# Nanobody substitutions against a Cytophagales sorting domain protein

The site on the secretion system C-terminal sorting domain-containing protein from Cytophagales bacterium posed a problem of mixed chemistry. Its strands and loops presented nonpolar side chains, which shed water readily, beside polar groups, which are costly to bury without a partner. All structures and outcomes here were computed, and none was confirmed by experiment.

Target sequence: MGPCGSNGSARGIHFEEFAEDLQFTLFPNPAHDLVSLEIANPTSAAYTLTIMGMDGRTIETVVVNASEGSARVQQSISLQALSPGLYFINVTSGKQTLSQMVVKE

Starting nanobody (VHH) sequence: QVKLQESGGGLVQPGGSLRLSCASSVPISSFIAMGWYRQAPGKQRELVAGILIDGITLYADSVKGRFTISRDDAKNTVFLQMNSLTTEDTAVYYCNAVQDVNGEIPFYWGQGTQVTVSS

Here is the predicted structure of the unmutated complex.
Amino acid sequence: MGPCGSNGSARGIHFEEFAEDLQFTLFPNPAHDLVSLEIANPTSAAYTLTIMGMDGRTIETVVVNASEGSARVQQSISLQALSPGLYFINVTSGKQTLSQMVVKE
Amino acid sequence: QVKLQESGGGLVQPGGSLRLSCASSVPISSFIAMGWYRQAPGKQRELVAGILIDGITLYADSVKGRFTISRDDAKNTVFLQMNSLTTEDTAVYYCNAVQDVNGEIPFYWGQGTQVTVSS
Repeated sequence: MGPCGSNGSARGIHFEEFAEDLQFTLFPNPAHDLVSLEIANPTSAAYTLTIMGMDGRTIETVVVNASEGSARVQQSISLQALSPGLYFINVTSGKQTLSQMVVKE
Repeated sequence: QVKLQESGGGLVQPGGSLRLSCASSVPISSFIAMGWYRQAPGKQRELVAGILIDGITLYADSVKGRFTISRDDAKNTVFLQMNSLTTEDTAVYYCNAVQDVNGEIPFYWGQGTQVTVSS
């Protein structure tokens, strides 16, 4: 669909010319008990975040609202209750969903 | 079309060993992670072991030191070596795999292989 839905192997690198595509970053990765999610230049009033295990099961869902035209959305996500392992953070905005991997140590 | 096929399950006595195989219809180098889950009757499916494309392995606490996950890219196969089996390991074992396709993370599952540990 858009000229490039690829983010270059999930490293989060996107060209500005793809402004309609949903993009977000996670840091740190690997993480211990906390990972931060950031969306620069949000295009939606709300984002749905889902934490998913390697089995594809949803562990937690969080709705994050973009404050009054903020230049970015930032949300902390706690991993304290999770076992060390591989997890996915899914972000949905309208019809778009993007996922990124996070390793909990 | 990605397909995963498990084999190697069966009946084994406590203390015995089994080696499970999961054959993939596509190169396993195309997956960012593969793993094994198990489901005993009346229980939720649980992670047993995982292996990432970079070789990092993950294990459930209940199987650490007894189970070993490995991969053979030339055979397009992931293995689970299960040693020192107990009746608590009785379950259907499922192989799964995860890809990264332009930021989407499709998940694939095998049909499962039964492992029964019984004296």

Numbering ran sequentially along each chain, not by an antibody scheme. Each variant was made from the current lead, initially the starting nanobody.

1. Changing alanine 33 to valine, isoleucine 53 to arginine, aspartate 54 to asparagine and asparagine 102 to glycine was worth a look, because it impaired predicted binding. The substitutions spanned the nanobody's three binding loops (CDRs). Neither the start nor the variant could be placed reliably on the target, so contacts offered no explanation.

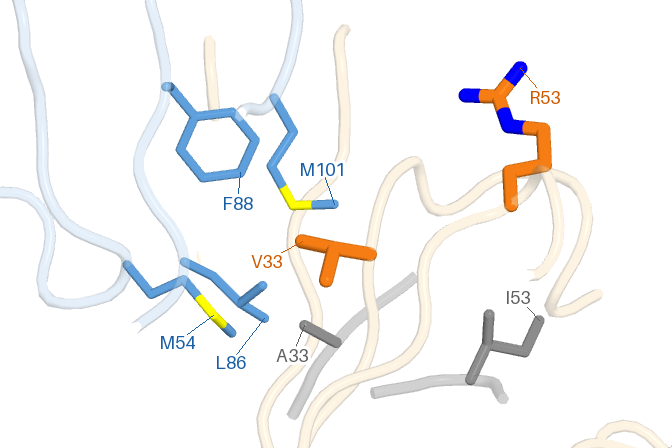
Alanine 33 to valine and isoleucine 53 to arginine (old side chains gray, new orange), with target Met54, Leu86, Phe88 and Met101 in blue. Throughout, dashed lines are the polar contacts of just the one model drawn; the text follows the consensus of the predictions, so the two can differ.

2. When introduced into CDR2, leucine 58 to phenylalanine greatly improved predicted binding. A defined binding mode emerged, with Phe58 resting against target Met54, Gly85 and Leu86. The flat ring probably covered this nonpolar patch and the exposed glycine backbone better than branched leucine. This variant became the current lead.

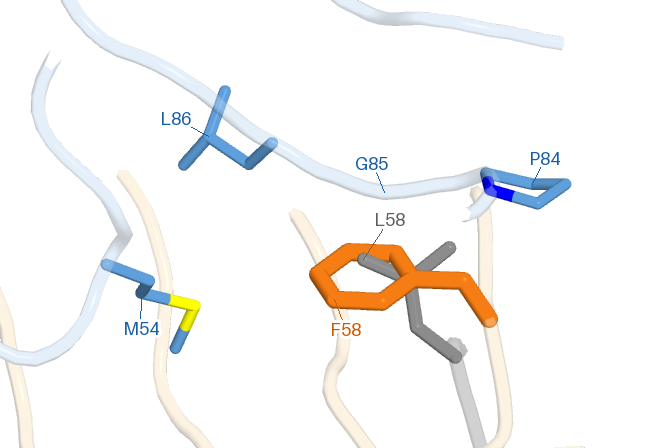
Leucine 58 to phenylalanine, with target Met54, Pro84, Gly85 and Leu86.

3. Bottom line on valine 98 to glutamate: much poorer predicted binding. In CDR3, Val98 had contacted target Met54 and Phe88, whereas the variant had no reliable placement. Burying a carboxylate against those nonpolar side chains was probably too costly.

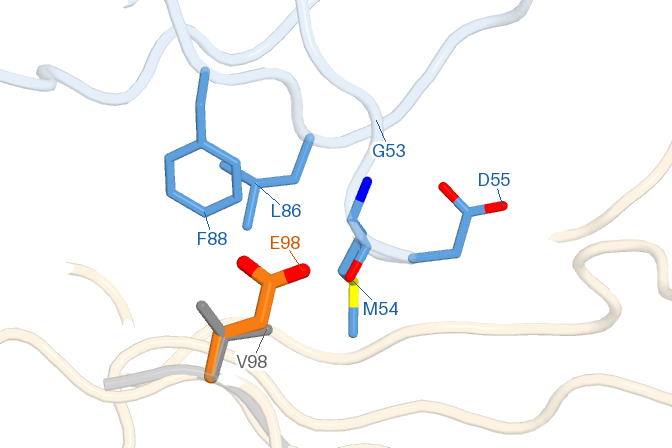
Valine 98 to glutamate, overlaid on the earlier pose, with target Met54, Asp55 and Phe88.

4. The substitutions alanine 33 to valine, phenylalanine 58 to leucine, valine 98 to isoleucine and valine 101 to alanine sharply reduced predicted affinity. Binder Ala33, Phe58 and Val98 had all touched target Met54, while Val101 had no consistent partner. The binding mode became uncertain, plausibly through loss of the ring at 58, though the other changes may have contributed.

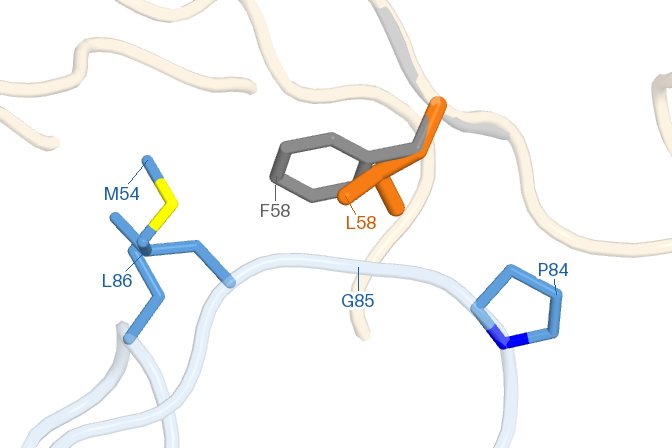
Phenylalanine 58 to leucine, overlaid on the earlier pose, with target Met54, Gly85 and Leu86.

5. Leucine 52 to tryptophan merited attention, because it severely impaired modelled binding. Leu52 in CDR2 had lain against target Leu86, and the variant no longer docked convincingly. The indole may have been too bulky for that space.

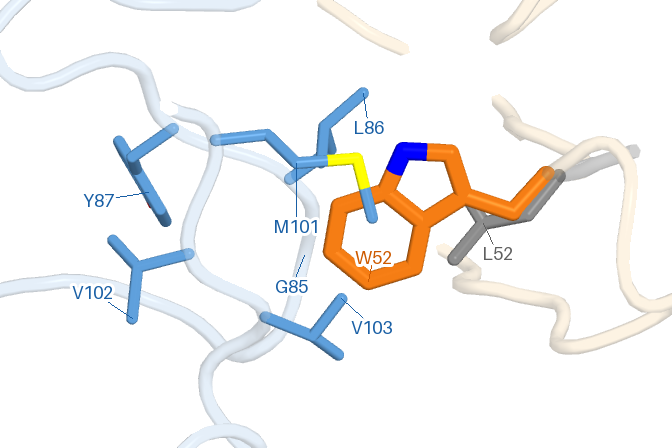
Leucine 52 to tryptophan, overlaid on the earlier pose, with target Leu86, Met101 and Val103.

6. When introduced together, alanine 33 to serine, leucine 52 to proline, phenylalanine 58 to methionine and glycine 103 to aspartate greatly impaired predicted binding. The first three positions had covered the patch around target Met54 and Leu86, and the backbone of Gly103 in CDR3 had hydrogen-bonded to target Ser99. No dependable pose remained, and no single substitution could be blamed.

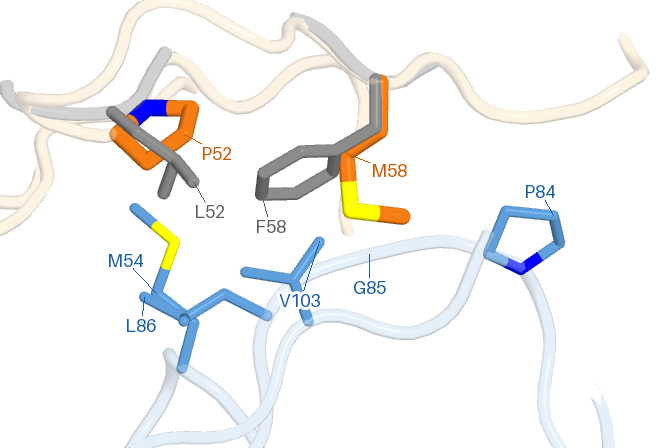
Phenylalanine 58 to methionine and leucine 52 to proline, overlaid on the earlier pose, with target Met54, Gly85 and Leu86.

7. Bottom line on leucine 52 to phenylalanine: far poorer computed binding. Leucine's fit against target Leu86 gave way to an uncertain placement. Taken with the tryptophan result, this suggested that the position had too little room for an aromatic ring.

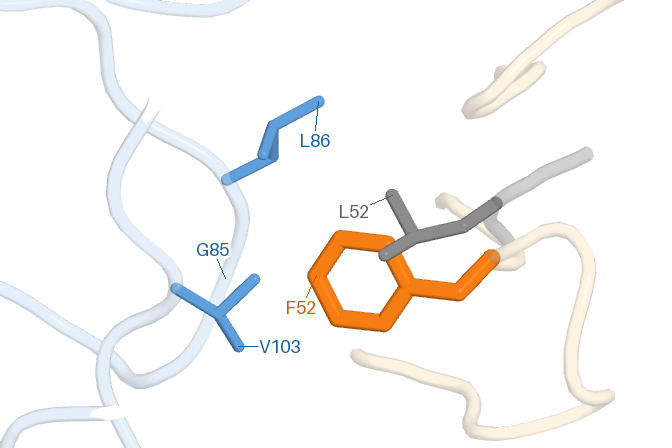
Leucine 52 to phenylalanine, with target Gly85, Leu86 and Val103.

8. The alanine 33 to proline substitution reduced predicted affinity. This CDR1 position kept its contact with target Met54 and added Leu86. Binder Ile32 moved from target Phe88 to Met101, and framework Tyr37 reached target Met54. These contacts did not explain the decline, although proline may have strained the backbone.

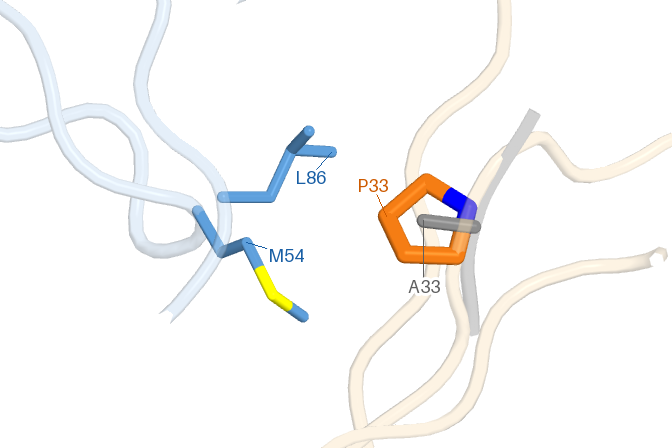
Alanine 33 to proline, with target Met54 and Leu86.

9. Combining isoleucine 32 to leucine, leucine 52 to glycine, asparagine 96 to aspartate and glycine 103 to alanine was of interest, because it left predicted binding about the same. Leu32 still met target Phe88, while Gly52 gave up Leu86 and only grazed Met101. Asp96 lay against target Met54 without asparagine's hydrogen bond to its backbone, and Ala103 traded the bond to target Ser99 for contact with Thr97. The nanobody shifted: its Ala33 moved from Met54 to Phe88, Tyr37 reached Met54 and Ile56 reached Val103, while its Phe58 left Met54 and Ile105 left Phe88. Gains apparently offset losses, and the current lead stayed.

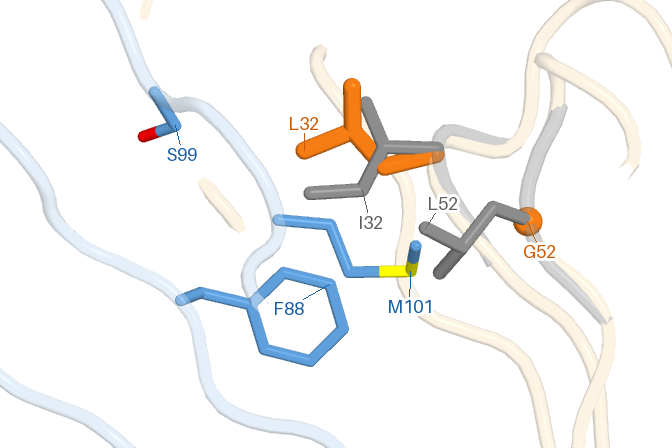
Isoleucine 32 to leucine and leucine 52 to glycine, with the old binder overlaid on the new pose beside target Phe88, Ser99 and Met101.

10. When introduced together, isoleucine 32 to valine, glutamate 104 to leucine, isoleucine 105 to proline and proline 106 to alanine greatly improved predicted binding. In CDR3, Glu104 had lacked a stable partner, whereas Leu104 lay against target Thr97 and Leu98. Pro105 kept target Phe88 but lost Ser99, and position 106 still made no lasting contact. Val32 switched from target Phe88 to Met101, and binder Val98 left Met54. Added nonpolar contact along the target strand may have helped, but no substitution was tested alone. All four were carried forward in the current lead.

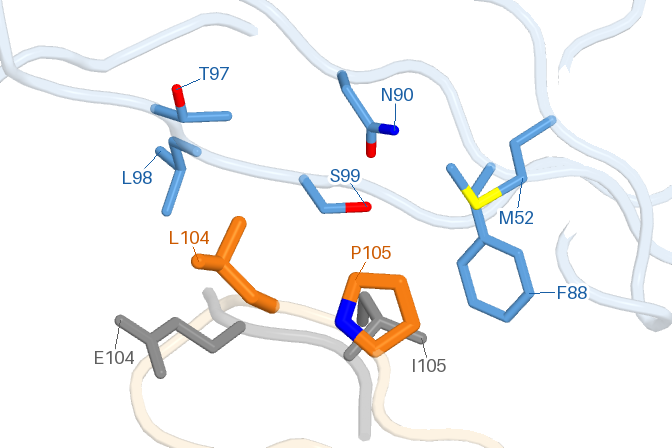
Isoleucine 105 to proline and glutamate 104 to leucine, with target Phe88, Thr97, Leu98 and Ser99.

11. Bottom line on glycine 35 to leucine, phenylalanine 58 to tyrosine, asparagine 96 to phenylalanine and leucine 104 to valine: much poorer predicted binding. Gly35 had brushed target Met54, Phe58 had covered it and Asn96 had bonded to its backbone, so larger residues may have crowded it. Valine also offered less reach toward target Thr97 and Leu98. No clear binding mode survived.

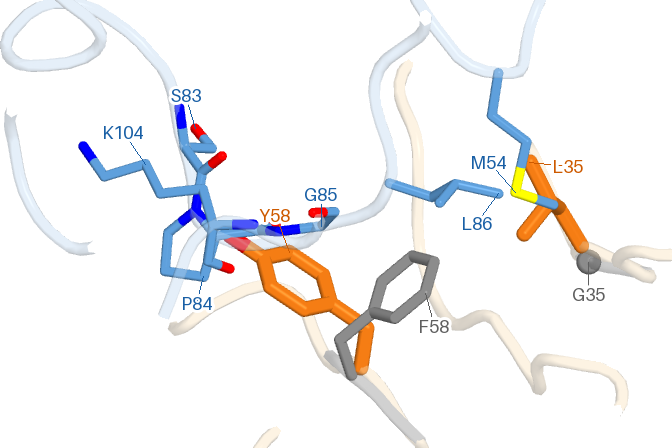
Phenylalanine 58 to tyrosine and glycine 35 to leucine, overlaid on the earlier pose, with target Met54, Gly85 and Leu86.

12. The substitutions phenylalanine 58 to methionine, asparagine 96 to tyrosine, proline 105 to aspartate and phenylalanine 107 to tryptophan sharply reduced expected affinity. Phe107 in CDR3 had spanned target Met52, Met54, Asp55, Gly56 and Phe88. The variant, which could not be placed reliably, enlarged that ring, replaced two other partners of Met54 and put a charge where Pro105 had met Phe88. Any of these could have hurt.

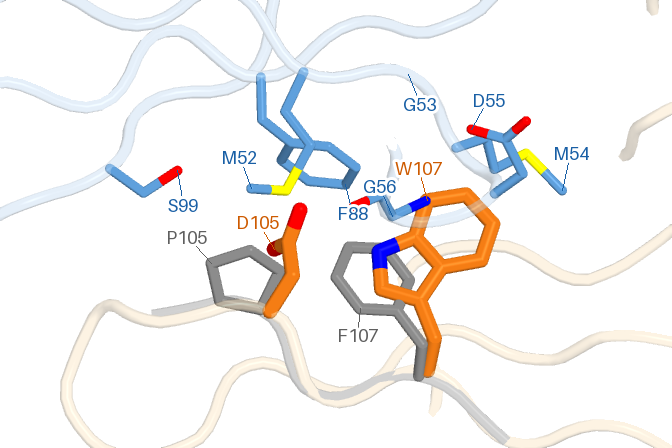
Phenylalanine 107 to tryptophan and proline 105 to aspartate, overlaid on the earlier pose, with target Met52, Met54, Asp55 and Phe88.

13. Isoleucine 56 to threonine deserved a note, because it hardly moved predicted binding. Neither residue at this CDR2 position consistently touched the target, which probably explained the tolerance for a hydroxyl. The substitution was not kept.

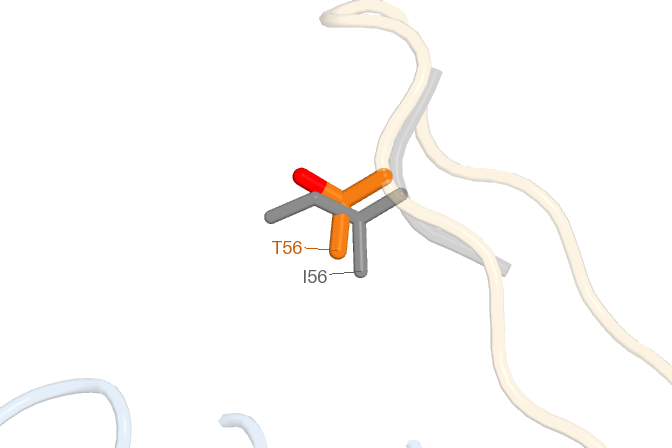
Isoleucine 56 to threonine, with no target residue near enough to draw.

14. When introduced together, methionine 34 to isoleucine, glycine 35 to leucine, phenylalanine 58 to asparagine and leucine 104 to phenylalanine severely impaired modelled binding. Both CDR1 residues had skimmed target Met54, and Leu104 had covered target Thr97 and Leu98. Asparagine seemed a poor match for the nonpolar patch beneath Phe58, but with several changes and no trustworthy pose, the cause stayed open.

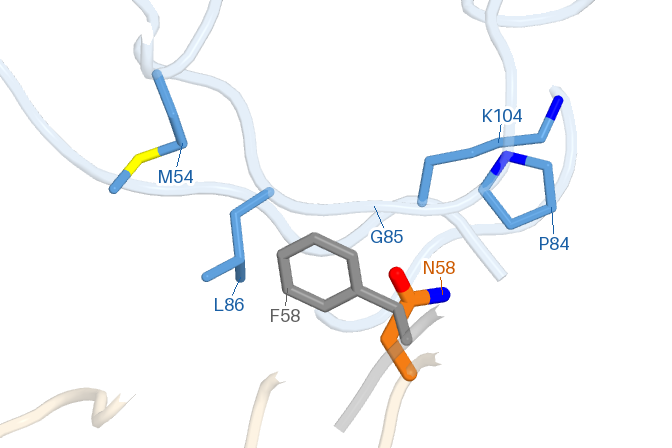
Phenylalanine 58 to asparagine, with target Met54, Gly85 and Leu86.

15. Bottom line on glutamine 99 to glutamate: predicted binding was essentially unaffected. Unlike neighbouring Val98, this CDR3 residue had no persistent target contact before or after, so the charge could probably stay hydrated. The current lead was retained.

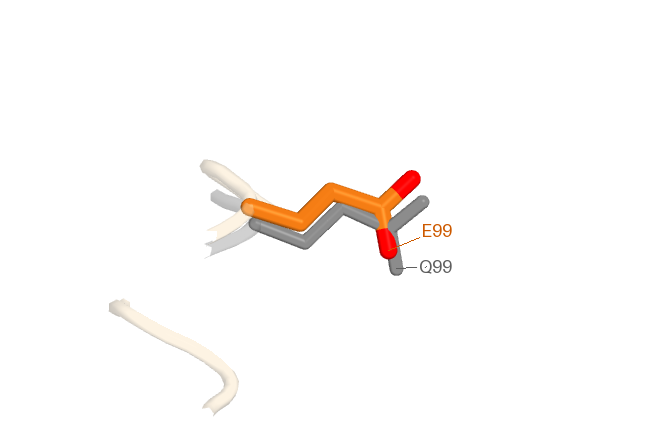
Glutamine 99 to glutamate, with no target residue near enough to draw.

16. The substitutions valine 32 to aspartate, alanine 33 to glutamine, glycine 35 to serine and leucine 52 to isoleucine greatly reduced predicted affinity. Val32 had contacted target Met101, Ala33 and (faintly) Gly35 had met Met54, and Leu52 had met Leu86. The placement became uncertain, perhaps because a more polar CDR1 suited the target's methionines poorly, though the effects could not be separated.

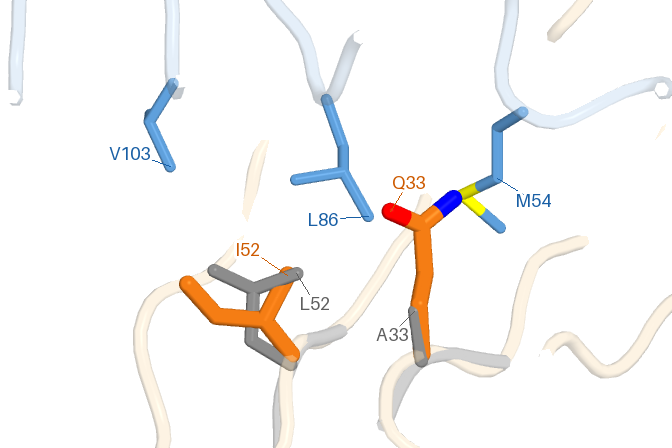
Alanine 33 to glutamine and leucine 52 to isoleucine, overlaid on the earlier pose, with target Met54, Leu86 and Val103.

Variant 10 was the best design overall, carrying Val32, Phe58, Leu104, Pro105 and Ala106. It was predicted to bind far better than the start, with moderate confidence in its interface.

Final sequence: QVKLQESGGGLVQPGGSLRLSCASSVPISSFVAMGWYRQAPGKQRELVAGILIDGITFYADSVKGRFTISRDDAKNTVFLQMNSLTTEDTAVYYCNAVQDVNGLPAFYWGQGTQVTVSS

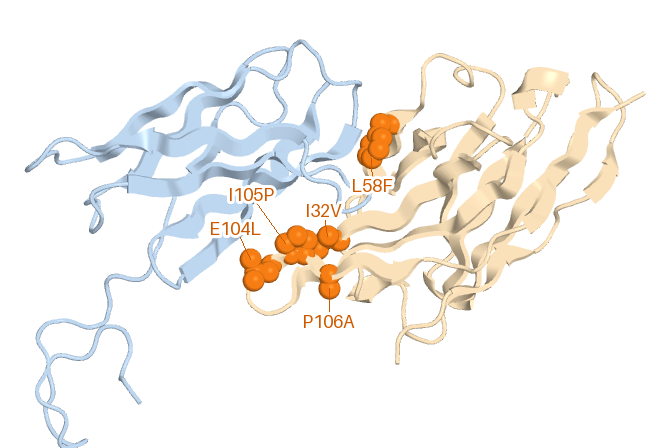
The final complex, with the target pale blue, the binder pale orange and side chains that differ from the start as orange spheres.

The predictions favored a largely nonpolar binder surface over target Met54, Leu86 and Phe88. The clearest preference was for phenylalanine at binder position 58, alongside aliphatic Leu52, nonpolar Val98 and small Ala33. In the final model, Val32 covered target Met101, Leu104 covered Thr97 and Leu98, and Pro105 and Phe107 shared Phe88, though their individual contributions were untested. Framework Trp109 rested on target Asp55, while binder Tyr37, Asn96 and Gly103 hydrogen-bonded to the target backbone at Asp55, Met54 and Ser99, respectively.

The predictions disfavored aromatic rings at binder position 52, glutamate at 98, proline at 33 and every combination that replaced Phe58. Polar substitutions were tolerated at 56 and 99, outside the contact surface, but brought no predicted gain.